# Substitutions in a minibinder designed against an AraC-family transcriptional regulator

Target sequence: MLKAAKILEEQMTQKFPGVNALATSVQVSPSKLKRDFKKEHGLTPLEYFRTRQIIYITGMLNGRQKTIKELAMMLGFKKISAFSVWYRKISGTDII

Starting binder sequence: QHFTRAEQDAALALIVRNRRAMKRRPHRRAINRLIRRFRRGGITALALVRFSTRNIFRGRALDEGEEEDADEDEDEDQ

This is the structural model for those sequences.
Amino acid sequence: MLKAAKILEEQMTQKFPGVNALATSVQVSPSKLKRDFKKEHGLTPLEYFRTRQIIYITGMLNGRQKTIKELAMMLGFKKISAFSVWYRKISGTDII
Amino acid sequence: QHFTRAEQDAALALIVRNRRAMKRRPHRRAINRLIRRFRRGGITALALVRFSTRNIFRGRALDEGEEEDADEDEDEDQ
């Protein structure tokens, strides 16, 4: 499962690759991937991916390394407002 | 798996902001326990954020290619 987590970490600024594609990449069935990933990390692959994204976003904003606009565009949002709503929904607090 | 110091700091800052927004004292106390476990190395930055946010797995009209099972958001109190 370390390889699967590494793949998600490397792709956290892109779309979630999908459980089937991730399972293929690490040469296990989708059922085994979901079971073993949750057993090892306590999260589904999607939960892991989203949590990594929000940590990354928060770190970039707090460190002033990227603007809100840059992060929204990187993550594929067409409008900053949509990104802000998404961030608040996931993090539980407004984007700074 | 390991997290950089910057990632650990970001996770903690996020949770502190969420704790500040909580209206109920038991919810804040539960988050304080999670923070203590995190500082002692008993849980990862990942677990800290996951357990203190309930919306991270939701919807997502802006997301696509999601092929997760339907096992989400069953014990909910919004």

The target was an AraC-family transcriptional regulator from Sphingobacteriaceae, or possibly one domain of it. The site was mostly helical, with a largely nonpolar patch (target Tyr48, Thr51, Ile54, Ile55 and Thr58), charged neighbours (target Glu47 and Arg52) and a helix end leading into a loop near target Ser91. The 78-residue binder met it mainly through its N-terminal loop and helices 1 and 3.

All structures and effects on binding described here were computed, and none was measured in a laboratory. Each design introduced substitutions into the parent sequence, meaning the best-ranked binder at that point.

## Design 1

With Asn18Met, Leu46Pro and Leu48Ile, the binder ranked worse than the starting sequence, which remained the parent. Binder Asn18 had hydrogen-bonded to the target Ser91 backbone, and binder Leu46 had rested against target Leu43, Tyr48 and Thr51; binder Leu48 had no steady contact. The variant could not be placed reliably. Proline may have disturbed helix 3, but its effect was not isolated.

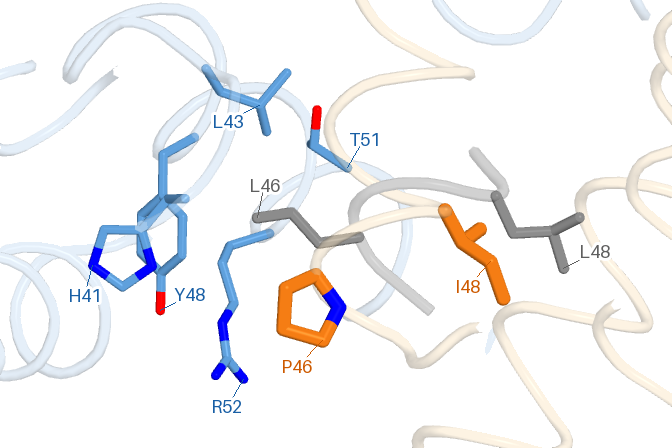
Leu46Pro and Leu48Ile overlaid on the parent pose, with old side chains gray, new ones orange and target residues, including Leu43, Tyr48 and Thr51, blue. Here and below, any dashes link polar atoms that lie close in one sampled model; the discussion ignores those that don't recur across predictions.

## Design 2

Ala11Phe and Val49Gln decreased predicted affinity and were discarded. Binder Ala11, in helix 1, had grazed target Ile55, while binder Val49, in helix 3, had packed against target Thr51 and Ile55. No dependable pose emerged; either a bulky ring or a polar amide could have been a poor fit for this patch.

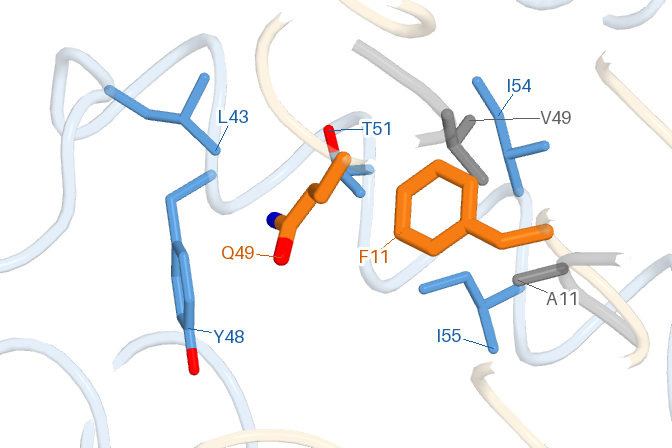
Val49Gln and Ala11Phe beside target Thr51, Ile54 and Ile55.

## Design 3

The design carrying Leu14Arg, Phe57Met and Arg58Phe was predicted to bind worse and was dropped. Binder Leu14 had contacted target Ile54, and binder Phe57 target Glu47, whereas binder Arg58 lacked a steady partner. The new pose was uncertain, although placing a charge against a nonpolar side chain was a plausible cost.

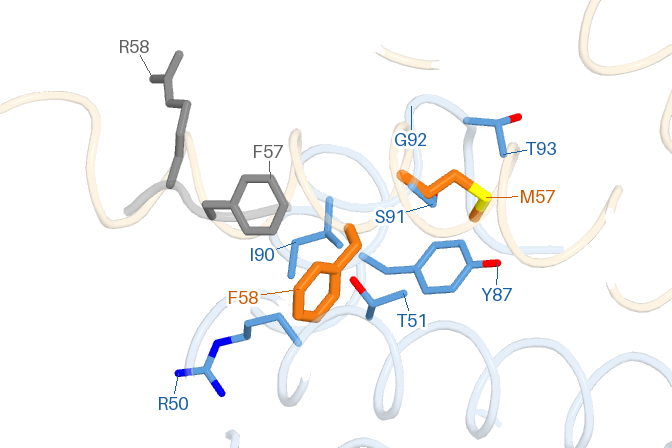
Arg58Phe and Phe57Met superimposed on the parent pose near target Tyr87, Ile90 and Ser91.

## Design 4

Ala11Phe, Leu46Tyr and Asp63Lys together ranked worse, leaving the parent sequence unchanged. Aromatic rings replaced smaller side chains that had faced target Ile55 and Tyr48, while binder Asp63 had made no consistent contact. Crowding was possible, but there was no trustworthy pose to confirm it.

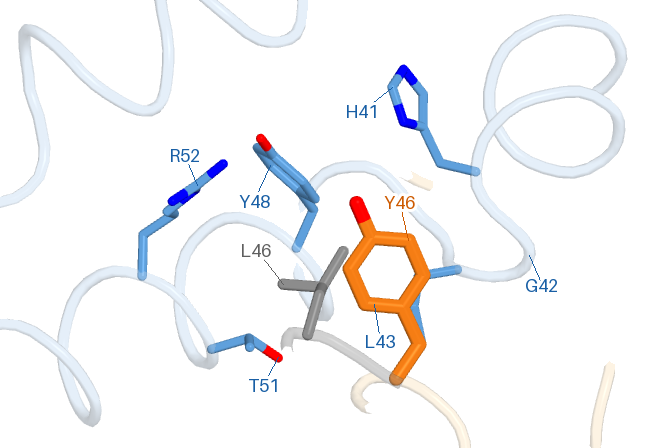
Leu46Tyr with target Leu43, Tyr48 and Thr51.

## Design 5

Ala45Pro and Leu46Ala, both in helix 3, increased predicted affinity and entered the parent sequence. Binder Pro45 only brushed target Ile55, as alanine had. Binder Ala46 still met target Tyr48 but no longer reached target Leu43 or Thr51. The binder shifted, gaining a backbone hydrogen bond from its His2 to target Arg52 and losing the contact between its Leu14 and target Ile54. The smaller side chain or the proline's backbone constraint may have allowed a more favorable seating.

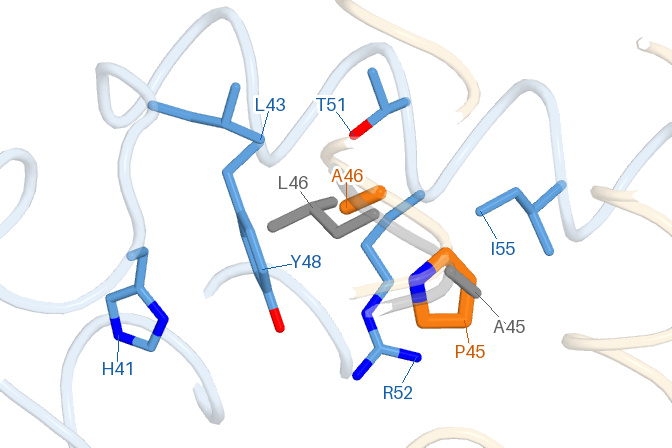
Leu46Ala and Ala45Pro near target Leu43, Tyr48 and Ile55.

## Design 6

The combination of Ile15Ala, Asn18Leu and Phe57Arg ranked better and became the parent sequence. Binder position 18 traded its hydrogen bond to target Ser91 for packing against target Gly92, keeping its contact with target Thr93. Binder Phe57, which by then lay against target Lys89, Ile90 and Gly92, gave way to an arginine hydrogen-bonded to the target Lys89 backbone. Carbonyls exposed at a helix end generally suit such a donor. Binder position 15 had no steady contact in either form, and a shift in pose brought binder Leu14 and Val49 onto target Ile54.

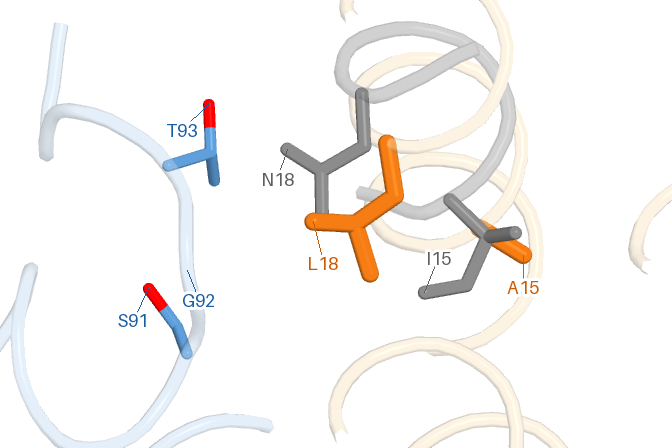
Asn18Leu and Ile15Ala beside target Ser91, Gly92 and Thr93.

## Design 7

After Glu7Arg and Glu67Gly, predicted affinity decreased sharply, and neither was kept. Binder Glu7, in helix 1, had formed a salt bridge with target Arg52 and leaned on target Ile55; binder Glu67 had no stable partner. The complex could not be modelled with confidence, but reversing the charge at position 7 probably turned attraction into repulsion.

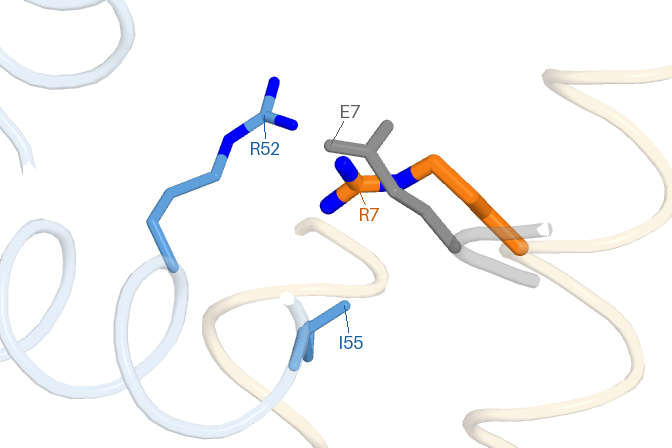
Glu7Arg overlaid on the parent pose, with target Arg52 and Ile55.

## Design 8

Ala11Val alone ranked far worse and was rejected. Both side chains packed against target Ile55, but with valine the binder moved: its Phe3 reached target Ile55 and its Ala46 left target Tyr48. This closely fitted position apparently lacked room for a branched side chain, and valine's lower helix propensity may have added to the cost.

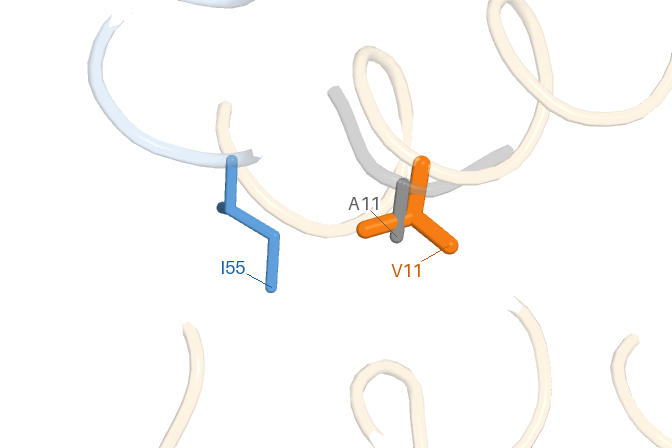
Ala11Val facing target Ile55.

## Design 9

A binder with Glu7Ile and the reversion Leu18Asn was predicted to bind far worse and was set aside. Isoleucine could not maintain the salt bridge to target Arg52, and the reversion removed the leucine that had covered target Gly92 and Thr93. No reliable pose was obtained, and the two effects could not be separated.

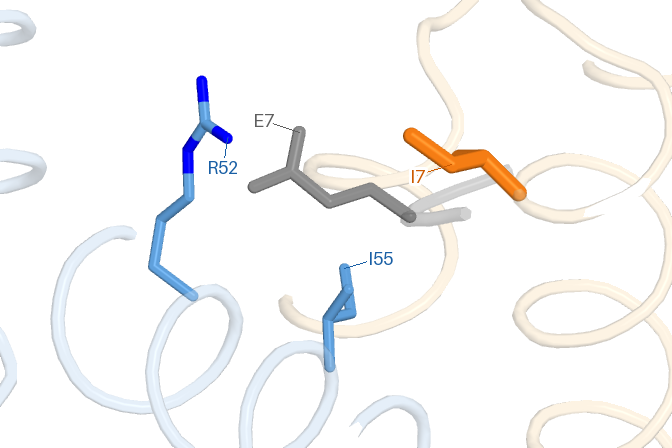
Glu7Ile superimposed on the parent pose beside target Arg52 and Ile55.

## Design 10

Glu7Asp and Asp69Ala left predicted affinity about the same, so the parent sequence stood. Despite a shift in pose, binder Asp7 preserved the salt bridge to target Arg52 and the contact with target Ile55, and no longer sat near the like-charged target Glu9. Binder position 69 made no steady contact either way. Charge thus seemed more important than length at position 7.

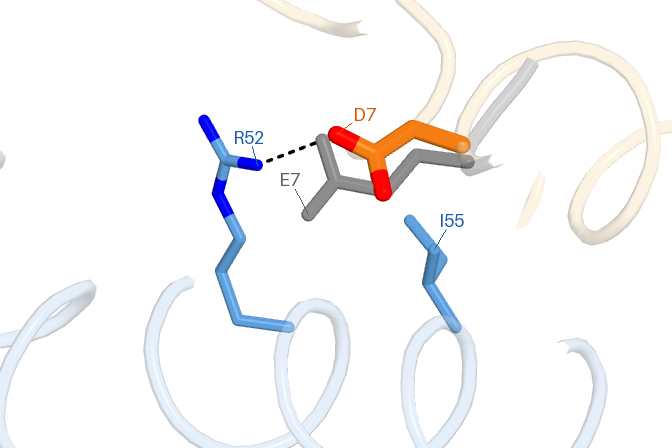
Glu7Asp with target Arg52 and Ile55.

## Design 11

The single reversion Arg57Phe ranked worse, and arginine was retained. The hydrogen bond to the target Lys89 backbone disappeared, and the phenylalanine found no lasting contact as the binder moved. Separating binder Arg60 from the like-charged target Arg88 evidently did not compensate. This comparison suggested that Arg57 had contributed to the gain in design 6.

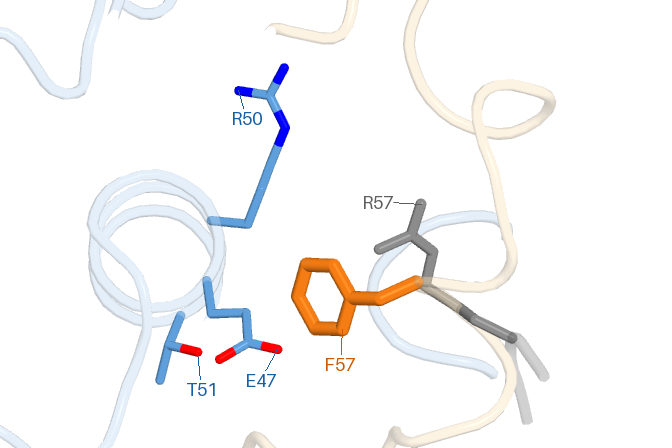
Arg57Phe, with the parent binder overlaid on the new pose, near target Glu47, Arg50 and Thr51.

## Design 12

With Thr53Ile, the binder was predicted to bind better, and the substitution was carried forward. Both side chains lay against target Ser91. Elsewhere, binder Arg54 approached the like-charged target Lys38, and binder Ile56 lost touch with target Gly92. These contacts did not explain the gain; isoleucine's larger nonpolar surface or its better suitability for helix 3 may have been responsible.

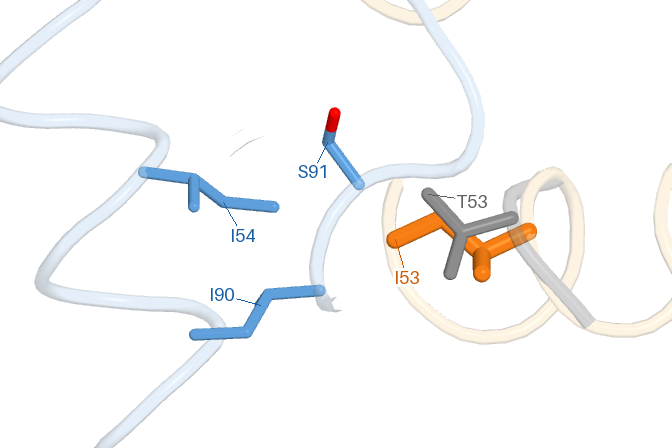
Thr53Ile among target Ile54, Ile90 and Ser91.

## Design 13

Ala13Asp and Asn55Val ranked better, and both joined the parent sequence. In helix 1, binder Ala13 had scarcely reached target Asn62, whereas aspartate formed a hydrogen bond with it, as a carboxylate readily does with an amide. Binder position 55 had no consistent contact before or after. The new bond was a plausible explanation, although Ala13Asp was not tested alone.

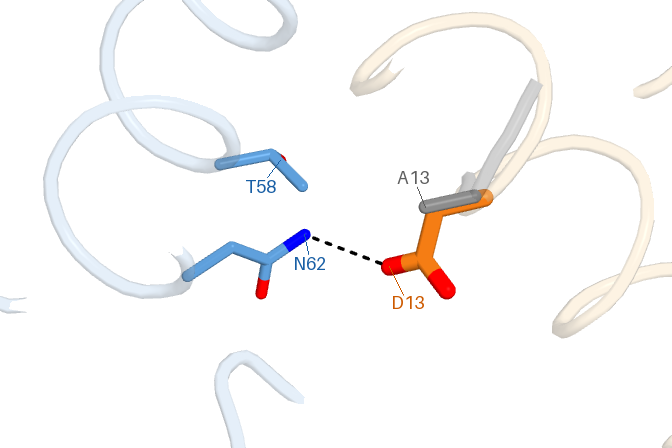
Ala13Asp beside target Thr58 and Asn62.

## Design 14

Asp13His, Glu76Trp and Asp77Glu produced essentially no change in ranking and were not adopted. Binder His13 lost the hydrogen bond to target Asn62. Binder position 76 exchanged a salt bridge with target Arg50 for packing against target Leu46, Glu47 and Arg50, plus backbone hydrogen bonds, while binder position 77 left target Lys15. Further hydrogen bonds appeared from binder His2, Arg17 and Gln78. Gains and losses may have cancelled.

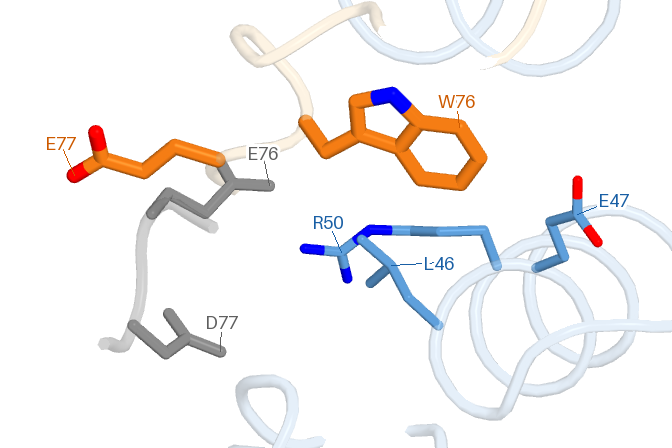
Glu76Trp and Asp77Glu, with the parent binder overlaid on the new pose, near target Leu46, Glu47 and Arg50.

## Design 15

Phe3Tyr, His27Tyr and Glu64Ala increased predicted affinity, giving a new parent sequence. In the N-terminal loop, binder Tyr3 lay against target Arg52 as phenylalanine had, a common pairing of an aromatic ring with a cation. Neighbouring binder His2 regained its backbone hydrogen bond to that arginine. Binder positions 27 and 64 had no steady target contact, but indirect effects through the fold could not be excluded.

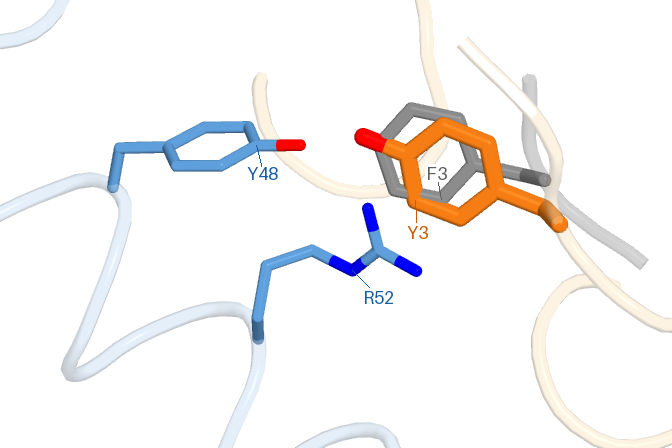
Phe3Tyr with target Tyr48 and Arg52.

## Design 16

The design with Ala6Ser, Asp13Tyr and Arg50Lys ranked worse and was not kept. Binder position 6 still only grazed target Gly59, and binder Tyr13 replaced the hydrogen bond to target Asn62 with packing against target Thr58 and Asn62. Binder Lys50 preserved the salt bridge to target Glu47, but binder Arg54 lost its own, and binder His2 lost its bond to target Arg52. The missing polar interactions may account for the decline.

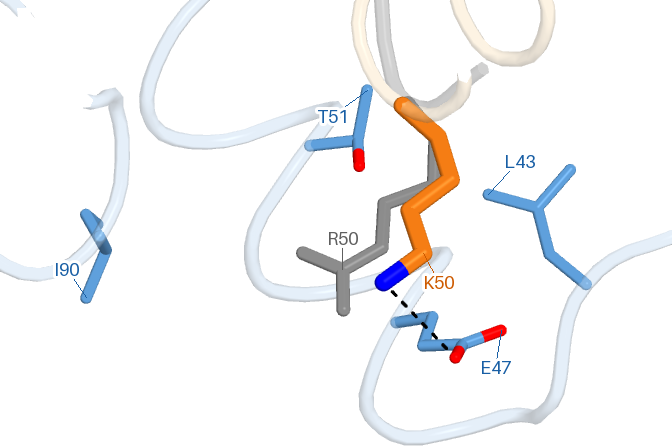
Arg50Lys near target Leu43, Glu47 and Thr51.

## Final design and target preferences

Design 15 was the best overall and ranked far better than the start, with a confidently predicted interface. It combined the substitutions from designs 5, 6, 12, 13 and 15.

Final binder sequence: QHYTRAEQDAALDLAVRLRRAMKRRPYRRAINRLIRRFRRGGITPAALVRFSIRVIRRGRALDAGEEEDADEDEDEDQ

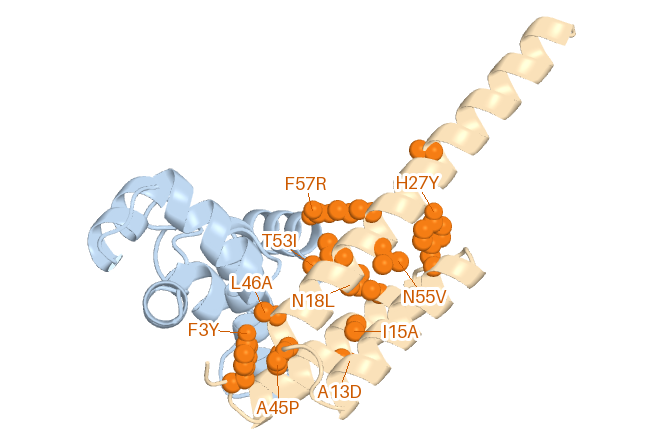
The final complex, with the target pale blue, the binder pale orange and side chains that differ from the start as orange spheres.

The predictions favored a close-fitting nonpolar core, with binder Ala10, Ala11, Leu14 and Val49 over the patch around target Ile55. Beside it, they favored Ile53 against target Ser91 and a small Ala46, introduced together with Pro45, against target Tyr48.

Around this core, the best-ranked binder offered complementary groups: an acid at position 7 and an aromatic ring at position 3 for target Arg52, Asp13 for target Asn62, Arg50 and Arg54 for target Glu47, and Arg57 for the target Lys89 backbone.

Single substitutions argued against enlarging binder Ala11 or returning position 57 to phenylalanine. With less certainty, because other substitutions accompanied them, the predictions also disfavored removing the negative charge at binder position 7, putting polar side chains at positions 14 or 49, and placing proline or tyrosine at position 46.